An aspartate was the only acidic residue at this site on the centrosomal protein of 44 kDa from Percomorphaceae. It sat where a glycine-containing loop met a helix, beside a largely nonpolar surface dotted with prolines.

Target sequence, possibly a single domain: MLPTGDVQGCLRKLETLLRIVKYPGPVDYNGLSVGDPSAFLPILSFSLTTFSPPFAEQLVAAGLELTGKTDLRFTDTLYKVLRDIFHYKPIISKQQFLQRGFVQRKISTLCDIIDLVLQRHKELKKPRLRNPVSHKDTRGADHAKLTKPDTVSREDNK

Starting minibinder, 92 residues: SEEFAEALRRHFERALREQIRKPSPETKGTLLRHFFTYAAYAAVQGDLERLRSILRQLERQVEKSKDDPAAHAFFRKLKRQVEAFIAWVEAQ

Predicted structure:
């Protein structure tokens, strides 16, 4: 079947968004065209866990960690992120997402999610002017008593 | 960060073991997701060592699965995809 104009428009938008977030991997266009979850989940995972480390840290702090989960658990957590963090009501249910089909709705939803992540990422970058000093504000009170090894800002992951 | 990358590696390797131990649509899908997440992160970091380590693990599974056509095809697909990530990094 040839994709409709809405599907083509959604795909063009998705390609633009993937360039913006610098998605490095191949895209399974055949899977996208039939609504196969296996084509969508890698892009979602990259967007939510890899593109913006500060945002990924916020998700973990909120109890909404996405790494290390089965696809079912990932999708369940994704829908909580959409509800609780983004206040976004997707036009497809979790059950529909995990089936094949629903192509236009799934691609449109994927684009919306990437947009939401981009917006959140931009917001997080604004505070960069307030900068790393606040992460080290305990330096004065210093746990010098425990100064053996971790004097530092080895807070490299979140 | 190196700590984050190690966590992603552990998730990938665990998902790989589970797919081998209990092949199913669910374990296959989970492995695909963790594979792409880890490989994409390594690619963005330019970390060819991690990507080549993934490739070696997949090459072993391709060899071990020669007598199981469905598994063989699946692991060959993953091998081609990690090769695409490596090519992407080398083209940067």
């Amino acid at each position: 079947m040839l994709p409709t104009g809405d599907v083509q428009g959604c795909l063009r938008k998705l390609e633009t968004l993937l360039r913006i977030v610098k998605y490095p991997g191949p895209v399974d266009y055949n899977g996208l065209s039939v609504g196969d979850p296996s084509a969508f989940l890698p892009i979602l995972s990259f967007s939510l866990t890899t593109f913006s480390p500060p945002f990924a840290e916020q998700l973990v702090a909120a109890g909404l960690e996405l790494t290390g989960k089965t696809d079912l658990r990932f999708t369940d957590t994704l829908y909580k992120v959409l509800r609780d963090i983004f206040h976004y009501k997707p036009i497809i249910s979790k059950q529909q997402f995990l089936q094949r089909g629903f192509v236009q709705r799934k691609i449109s939803t994927l684009c919306d999610i990437i947009d939401l992540v981009l917006q959140r990422h931009k917001e997080l970058k604004k505070p960069r002017l307030r900068n790393p000093v606040s992460h080290k504000d305990t330096r004065g009170a210093d746990h010098a008593k425990l100064t053996k090894p971790d004097t530092v800002s080895r807070e490299d992951n979140k | 960060s190196e700590e984050f990358a190690e966590a992603l590696r552990r998730h990938f390797e665990r998902a790989l073991r589970e797919q081998i131990r209990k092949p199913s649509p669910e374990t296959k899908g989970t492995l695909l997701r963790h594979f792409f997440t880890y490989a994409a992160y390594a690619a963005v970091q330019g970390d060819l060592e991690r990507l080549r380590s993934i490739l070696r693990q997949l090459e072993r599974q391709v060899e071990k699965s020669k007598d199981d056509p469905a598994a063989h095809a699946f692991f060959r697909k993953l091998k081609r995809q990690v090769e695409a990530f490596i090519a992407w990094v080398e083209a940067q």

All structures and binding outcomes here were computed rather than measured. Each candidate carried one edit to the binder and was compared with the reference, the best design up to that point.

### Candidate 1: Thr30 to Asp

The Thr30 to Asp variant was predicted to bind less tightly than the reference. In the binder's second helix, Thr30 had only grazed target Lys69, Thr70 and Asp71, and the variant could not be placed with confidence. Repulsion between the new carboxylate and Asp71 was a plausible cause.

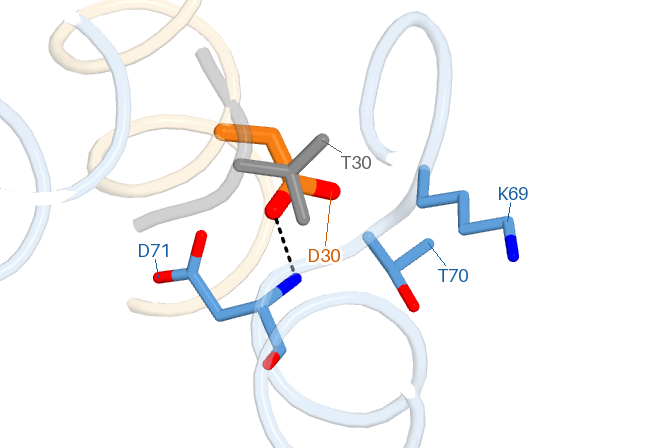
Thr30 to Asp beside target Lys69, Thr70 and Asp71, with the old side chain gray, the new one orange and the target's residues blue. Throughout, dashed lines are the polar contacts of just the one model drawn; the text goes by what most predictions agree on, which may be fewer bonds.

### Candidate 2: Trp88 to Phe

Trp88 to Phe was modelled as a probably weaker binder. Trp88, in the fourth helix, had rested against target Pro24, and no reliable arrangement emerged with phenylalanine. Proline rings pack well on aromatic faces, and the smaller face may have offered too little.

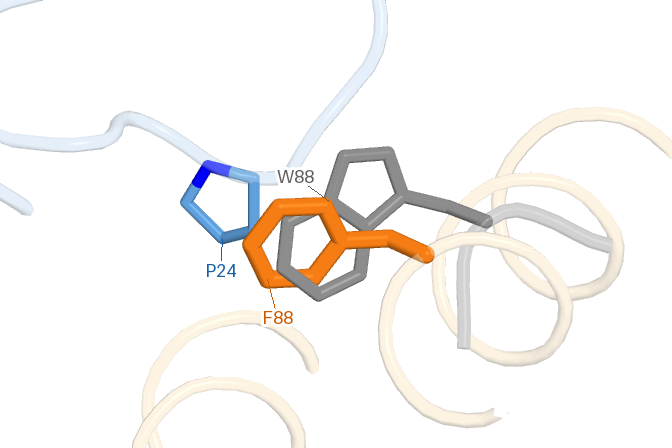
Trp88 to Phe, shown with target Pro24.

### Candidate 3: Ala15 to Phe

With Ala15 to Phe, predicted affinity rose far above that of the reference. Alanine, in the first helix, had made no lasting contact, whereas phenylalanine reached target Gly68. Glycine leaves its backbone exposed, which probably suited a flat ring. Binder Arg14 and His34 also gained hydrogen bonds to that backbone, and binder Arg33 gained packing against target Leu41. The edit was carried forward.

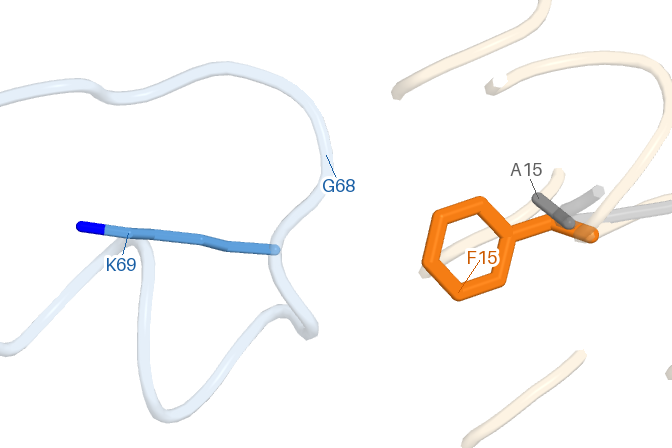
Ala15 to Phe, shown with target Gly68 and Lys69.

### Candidate 4: Phe36 to Gly

Once Phe36 to Gly was in the sequence, computed affinity was much lower. The ring had extended from the second helix onto target Pro26 and Pro42, and without it the binder's placement was uncertain. Glycine presumably cost both nonpolar packing and helix stability.

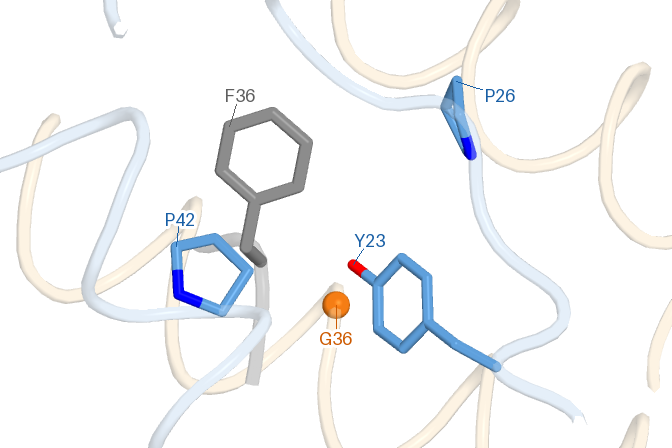
Phe36 to Gly, shown with target Tyr23, Pro26 and Pro42.

### Candidate 5: His11 to Ser

In the model, the His11 to Ser variant seemed to have far less affinity than the reference. His11, in the first helix, had lain against target Thr67 and Gly68. The variant gave no dependable complex, but serine was probably too short to cover that loop.

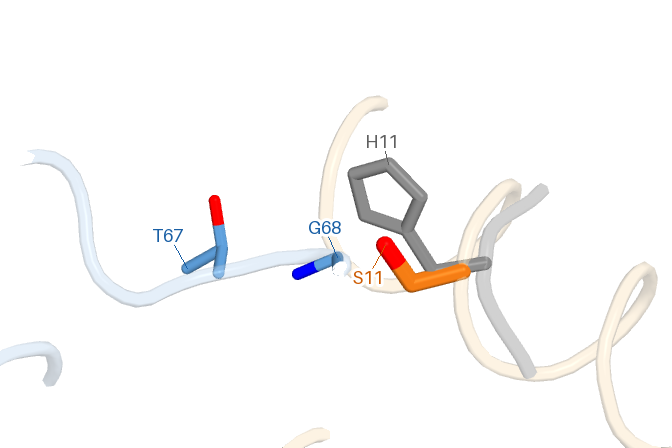
His11 to Ser, shown with target Thr67 and Gly68.

### Candidate 6: Gly29 to Ser

Predicted affinity after Gly29 to Ser stood above that of the reference. Glycine, in the second helix, had scarcely reached target Asp71, while serine formed a hydrogen bond to it. Hydroxyls pair well with carboxylates, and the bond apparently outweighed lost packing between binder Thr30 and target Thr70. Ser29 joined Phe15 in the reference.

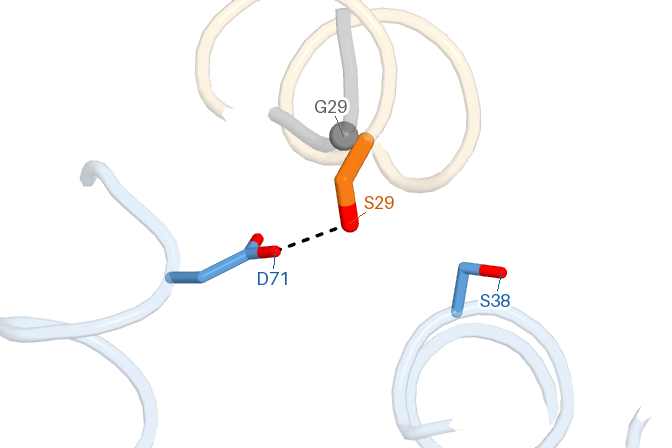
Gly29 to Ser, shown with target Ser38 and Asp71.

### Candidate 7: Arg33 to Leu

The Arg33 to Leu variant was predicted to form a far weaker complex than the reference. From the second helix, arginine had made a salt bridge with target Asp71, hydrogen-bonded to the backbone of Lys69 and Thr70, and pressed against Leu41, Ser45 and Phe74. Leucine held no persistent contact, and the binder sat differently. The site evidently called for arginine's reach and charged tip, neither of which leucine could supply.

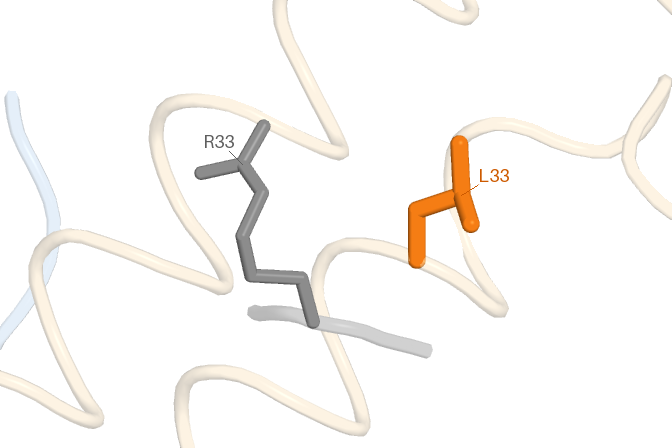
Arg33 to Leu, with the old binder superimposed on the new pose.

### Candidate 8: Trp88 to Phe

Trp88 to Phe, now tried alongside Phe15 and Ser29, was again computed to be a probably weaker binder. Phenylalanine still met target Pro24, as tryptophan had, but binder Ala43 lost its contact with that proline. The broader indole may have supported the surrounding packing better.

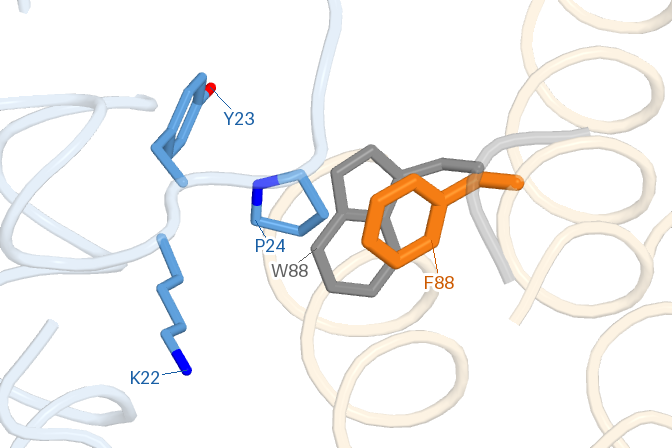
Trp88 to Phe, shown with target Lys22, Tyr23 and Pro24.

### Candidate 9: Phe15 to Ala

With Phe15 to Ala, expected affinity sank far below that of the reference. The reversal removed this first-helix ring from target Gly68, and alanine made no stable contact in its place. Binder Thr30 also lost its hydrogen bond to the backbone of target Asp71, suggesting that the ring helped seat the neighboring helix too.

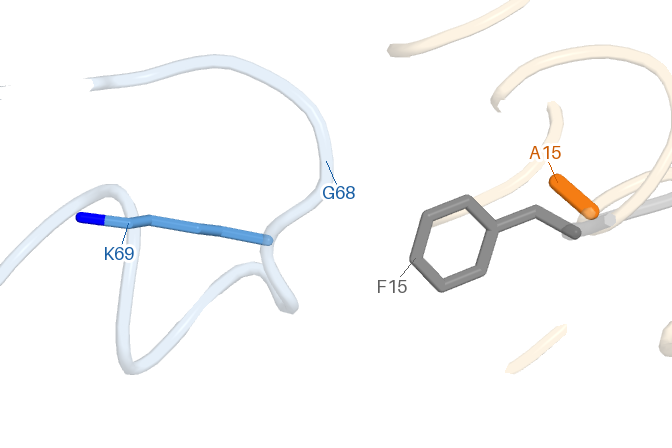
Phe15 to Ala, shown with target Gly68 and Lys69.

### Candidate 10: His34 to Asn

Once His34 to Asn was introduced, predicted affinity was much lower. Histidine, in the second helix, had both leaned on target Gly68 and hydrogen-bonded to its backbone. Asparagine kept only the bond, although binder Thr30 regained contact with target Thr70. The ring's packing therefore appeared to matter in itself.

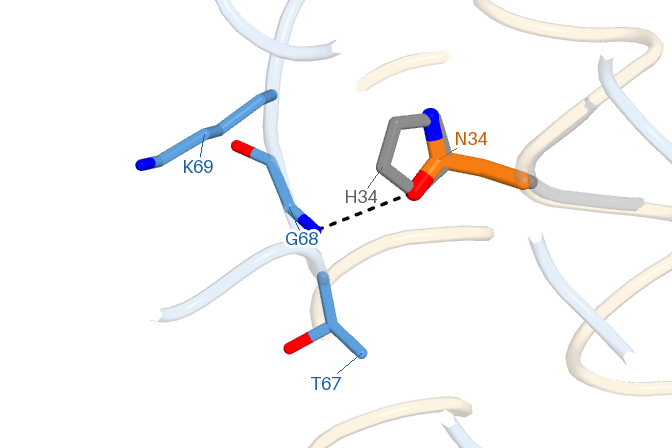
His34 to Asn, shown with target Thr67, Gly68 and Lys69.

### Candidate 11: Ser29 to Arg

The modelled affinity of the Ser29 to Arg variant seemed about the same as that of the reference. Arginine replaced serine's hydrogen bond to target Asp71 with a salt bridge and stretched from the second helix across target Pro37, Ser38 and Leu41. The cost of ordering and desolvating a long, charged side chain may have cancelled these gains. Serine stayed.

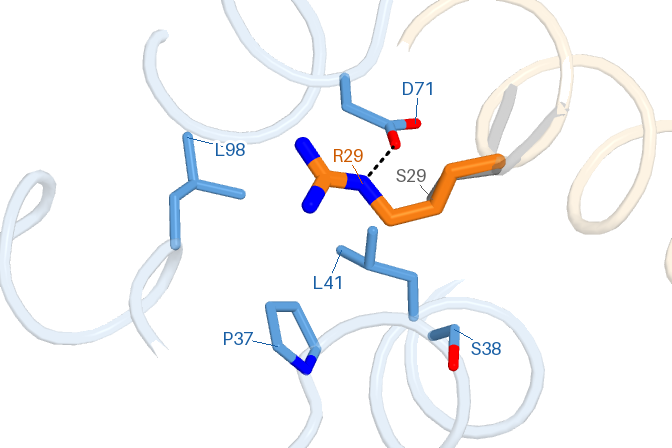
Ser29 to Arg, shown with target Pro37, Ser38, Leu41, Asp71 and Leu98.

### Candidate 12: His34 to Tyr

Computed affinity after His34 to Tyr stood far below that of the reference. Tyrosine preserved histidine's packing and hydrogen bond at target Gly68 and added a bond to the backbone of Lys69. However, binder His11 came away from target Thr67, while binder Arg14 and Thr30 lost their bonds to the target backbone at Gly68 and Asp71, respectively. The larger ring probably displaced its neighbors.

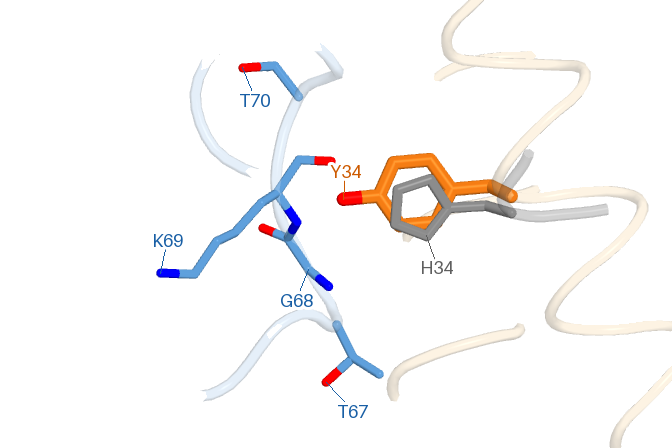
His34 to Tyr, shown with target Thr67, Gly68, Lys69 and Thr70.

### Candidate 13: Phe85 to Arg

The Phe85 to Arg variant was predicted to bind far less tightly than the reference. Phenylalanine, in the fourth helix, had covered target Pro24, Gly25 and Pro26. Arginine offered only a hydrogen bond to the Gly25 backbone, and binder Val44 lost touch with Pro24. A flexible, charged side chain seemed a poor match for this nonpolar loop.

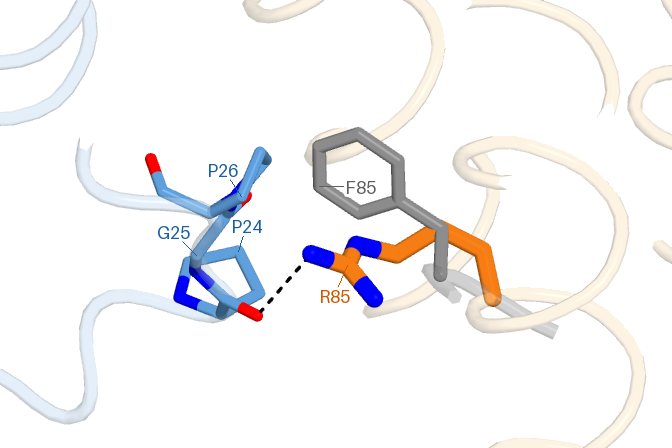
Phe85 to Arg, shown with target Pro24, Gly25 and Pro26.

### Candidate 14: Ser29 to His

Ser29 to His was modelled as probably a much weaker binder. This second-helix position gave up its hydrogen bond to target Asp71 and rested against target Ser38 instead. Since the long arginine had been tolerated, bulk alone was an unlikely cause. More plausibly, the rigid ring took up room without engaging the carboxylate.

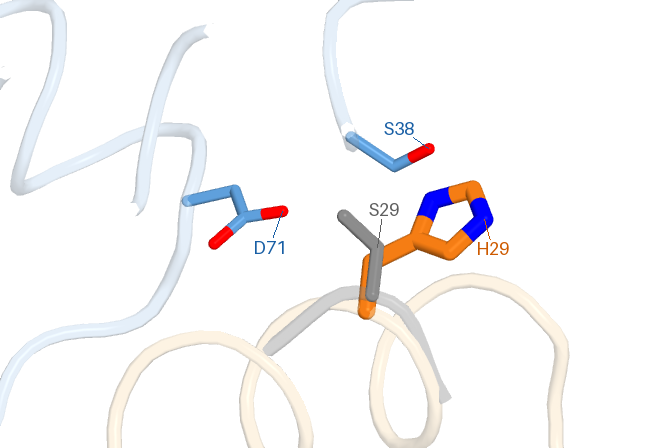
Ser29 to His, shown with target Ser38 and Asp71.

### Candidate 15: Phe4 to His

With Phe4 to His, predicted affinity stayed roughly level with that of the reference. Phenylalanine, early in the first helix, had contacted target Thr67, whereas histidine merely brushed target Thr49. The original contact thus appeared to contribute little. The reference kept Phe4.

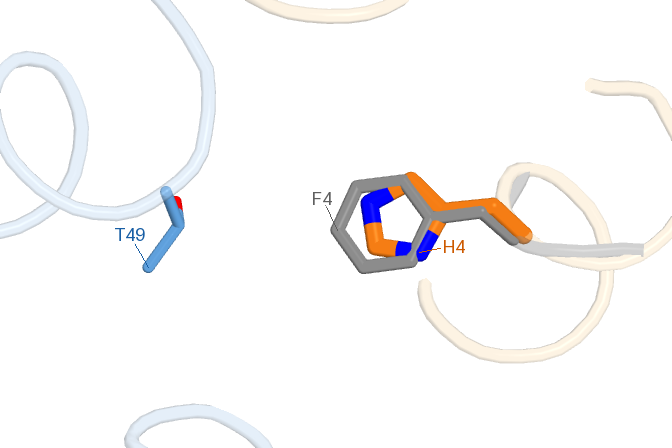
Phe4 to His, shown with target Thr49 and with the old binder superimposed on the new pose.

### Candidate 16: Thr30 to His

Once Thr30 to His was in place, expected affinity was lower. In the reference, this second-helix threonine hydrogen-bonded to both the backbone and the side chain of target Asp71. Histidine kept the backbone bond and packed against target Thr70 and Asp71, but this apparently did not repay the lost bond to the carboxylate.

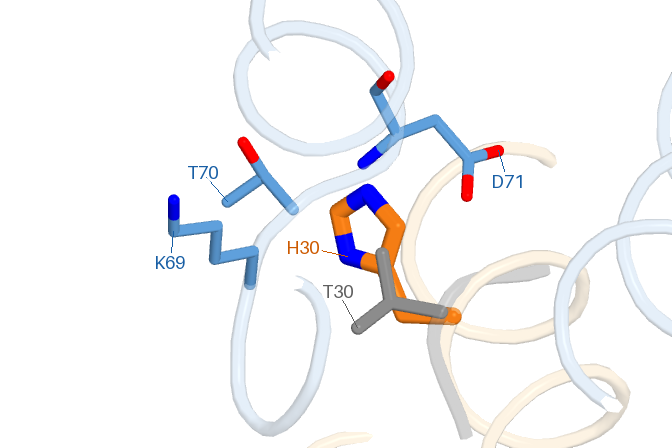
Thr30 to His, shown with target Lys69, Thr70 and Asp71.

### The resulting design

The best design carried Ala15 to Phe and Gly29 to Ser. It had a confidently modelled interface and was predicted to bind far better than the starting minibinder.

Final sequence: SEEFAEALRRHFERFLREQIRKPSPETKSTLLRHFFTYAAYAAVQGDLERLRSILRQLERQVEKSKDDPAAHAFFRKLKRQVEAFIAWVEAQ

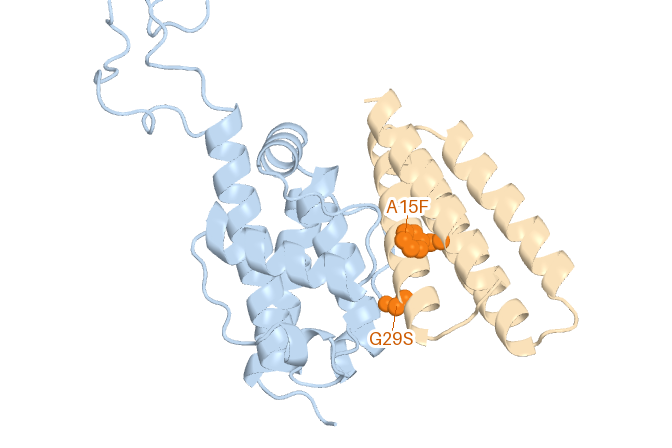
The whole final complex, with the target pale blue, the binder pale orange and the side chains that differ from the start as orange spheres.

Around target Asp71, the predictions favored hydrogen-bond donors that could engage the carboxylate: binder Arg33, which also bonded to the adjoining loop's backbone, together with Thr30 and either serine or arginine at position 29. Over target Gly68, they favored flat rings of suitable size, namely binder His11, Phe15 and His34. Against the target's prolines, they favored broad aromatic faces, with binder Phe36 on Pro26 and Pro42, Phe85 across Pro24 to Pro26, and Trp88 on Pro24.

The predictions argued against aspartate at binder position 30, histidine at 29 or 30, leucine at 33 and arginine at 85. They also disfavored smaller side chains at 11, 15, 34, 36 and 88, and the larger tyrosine at 34, where an added hydrogen bond came at the expense of the contacts around it.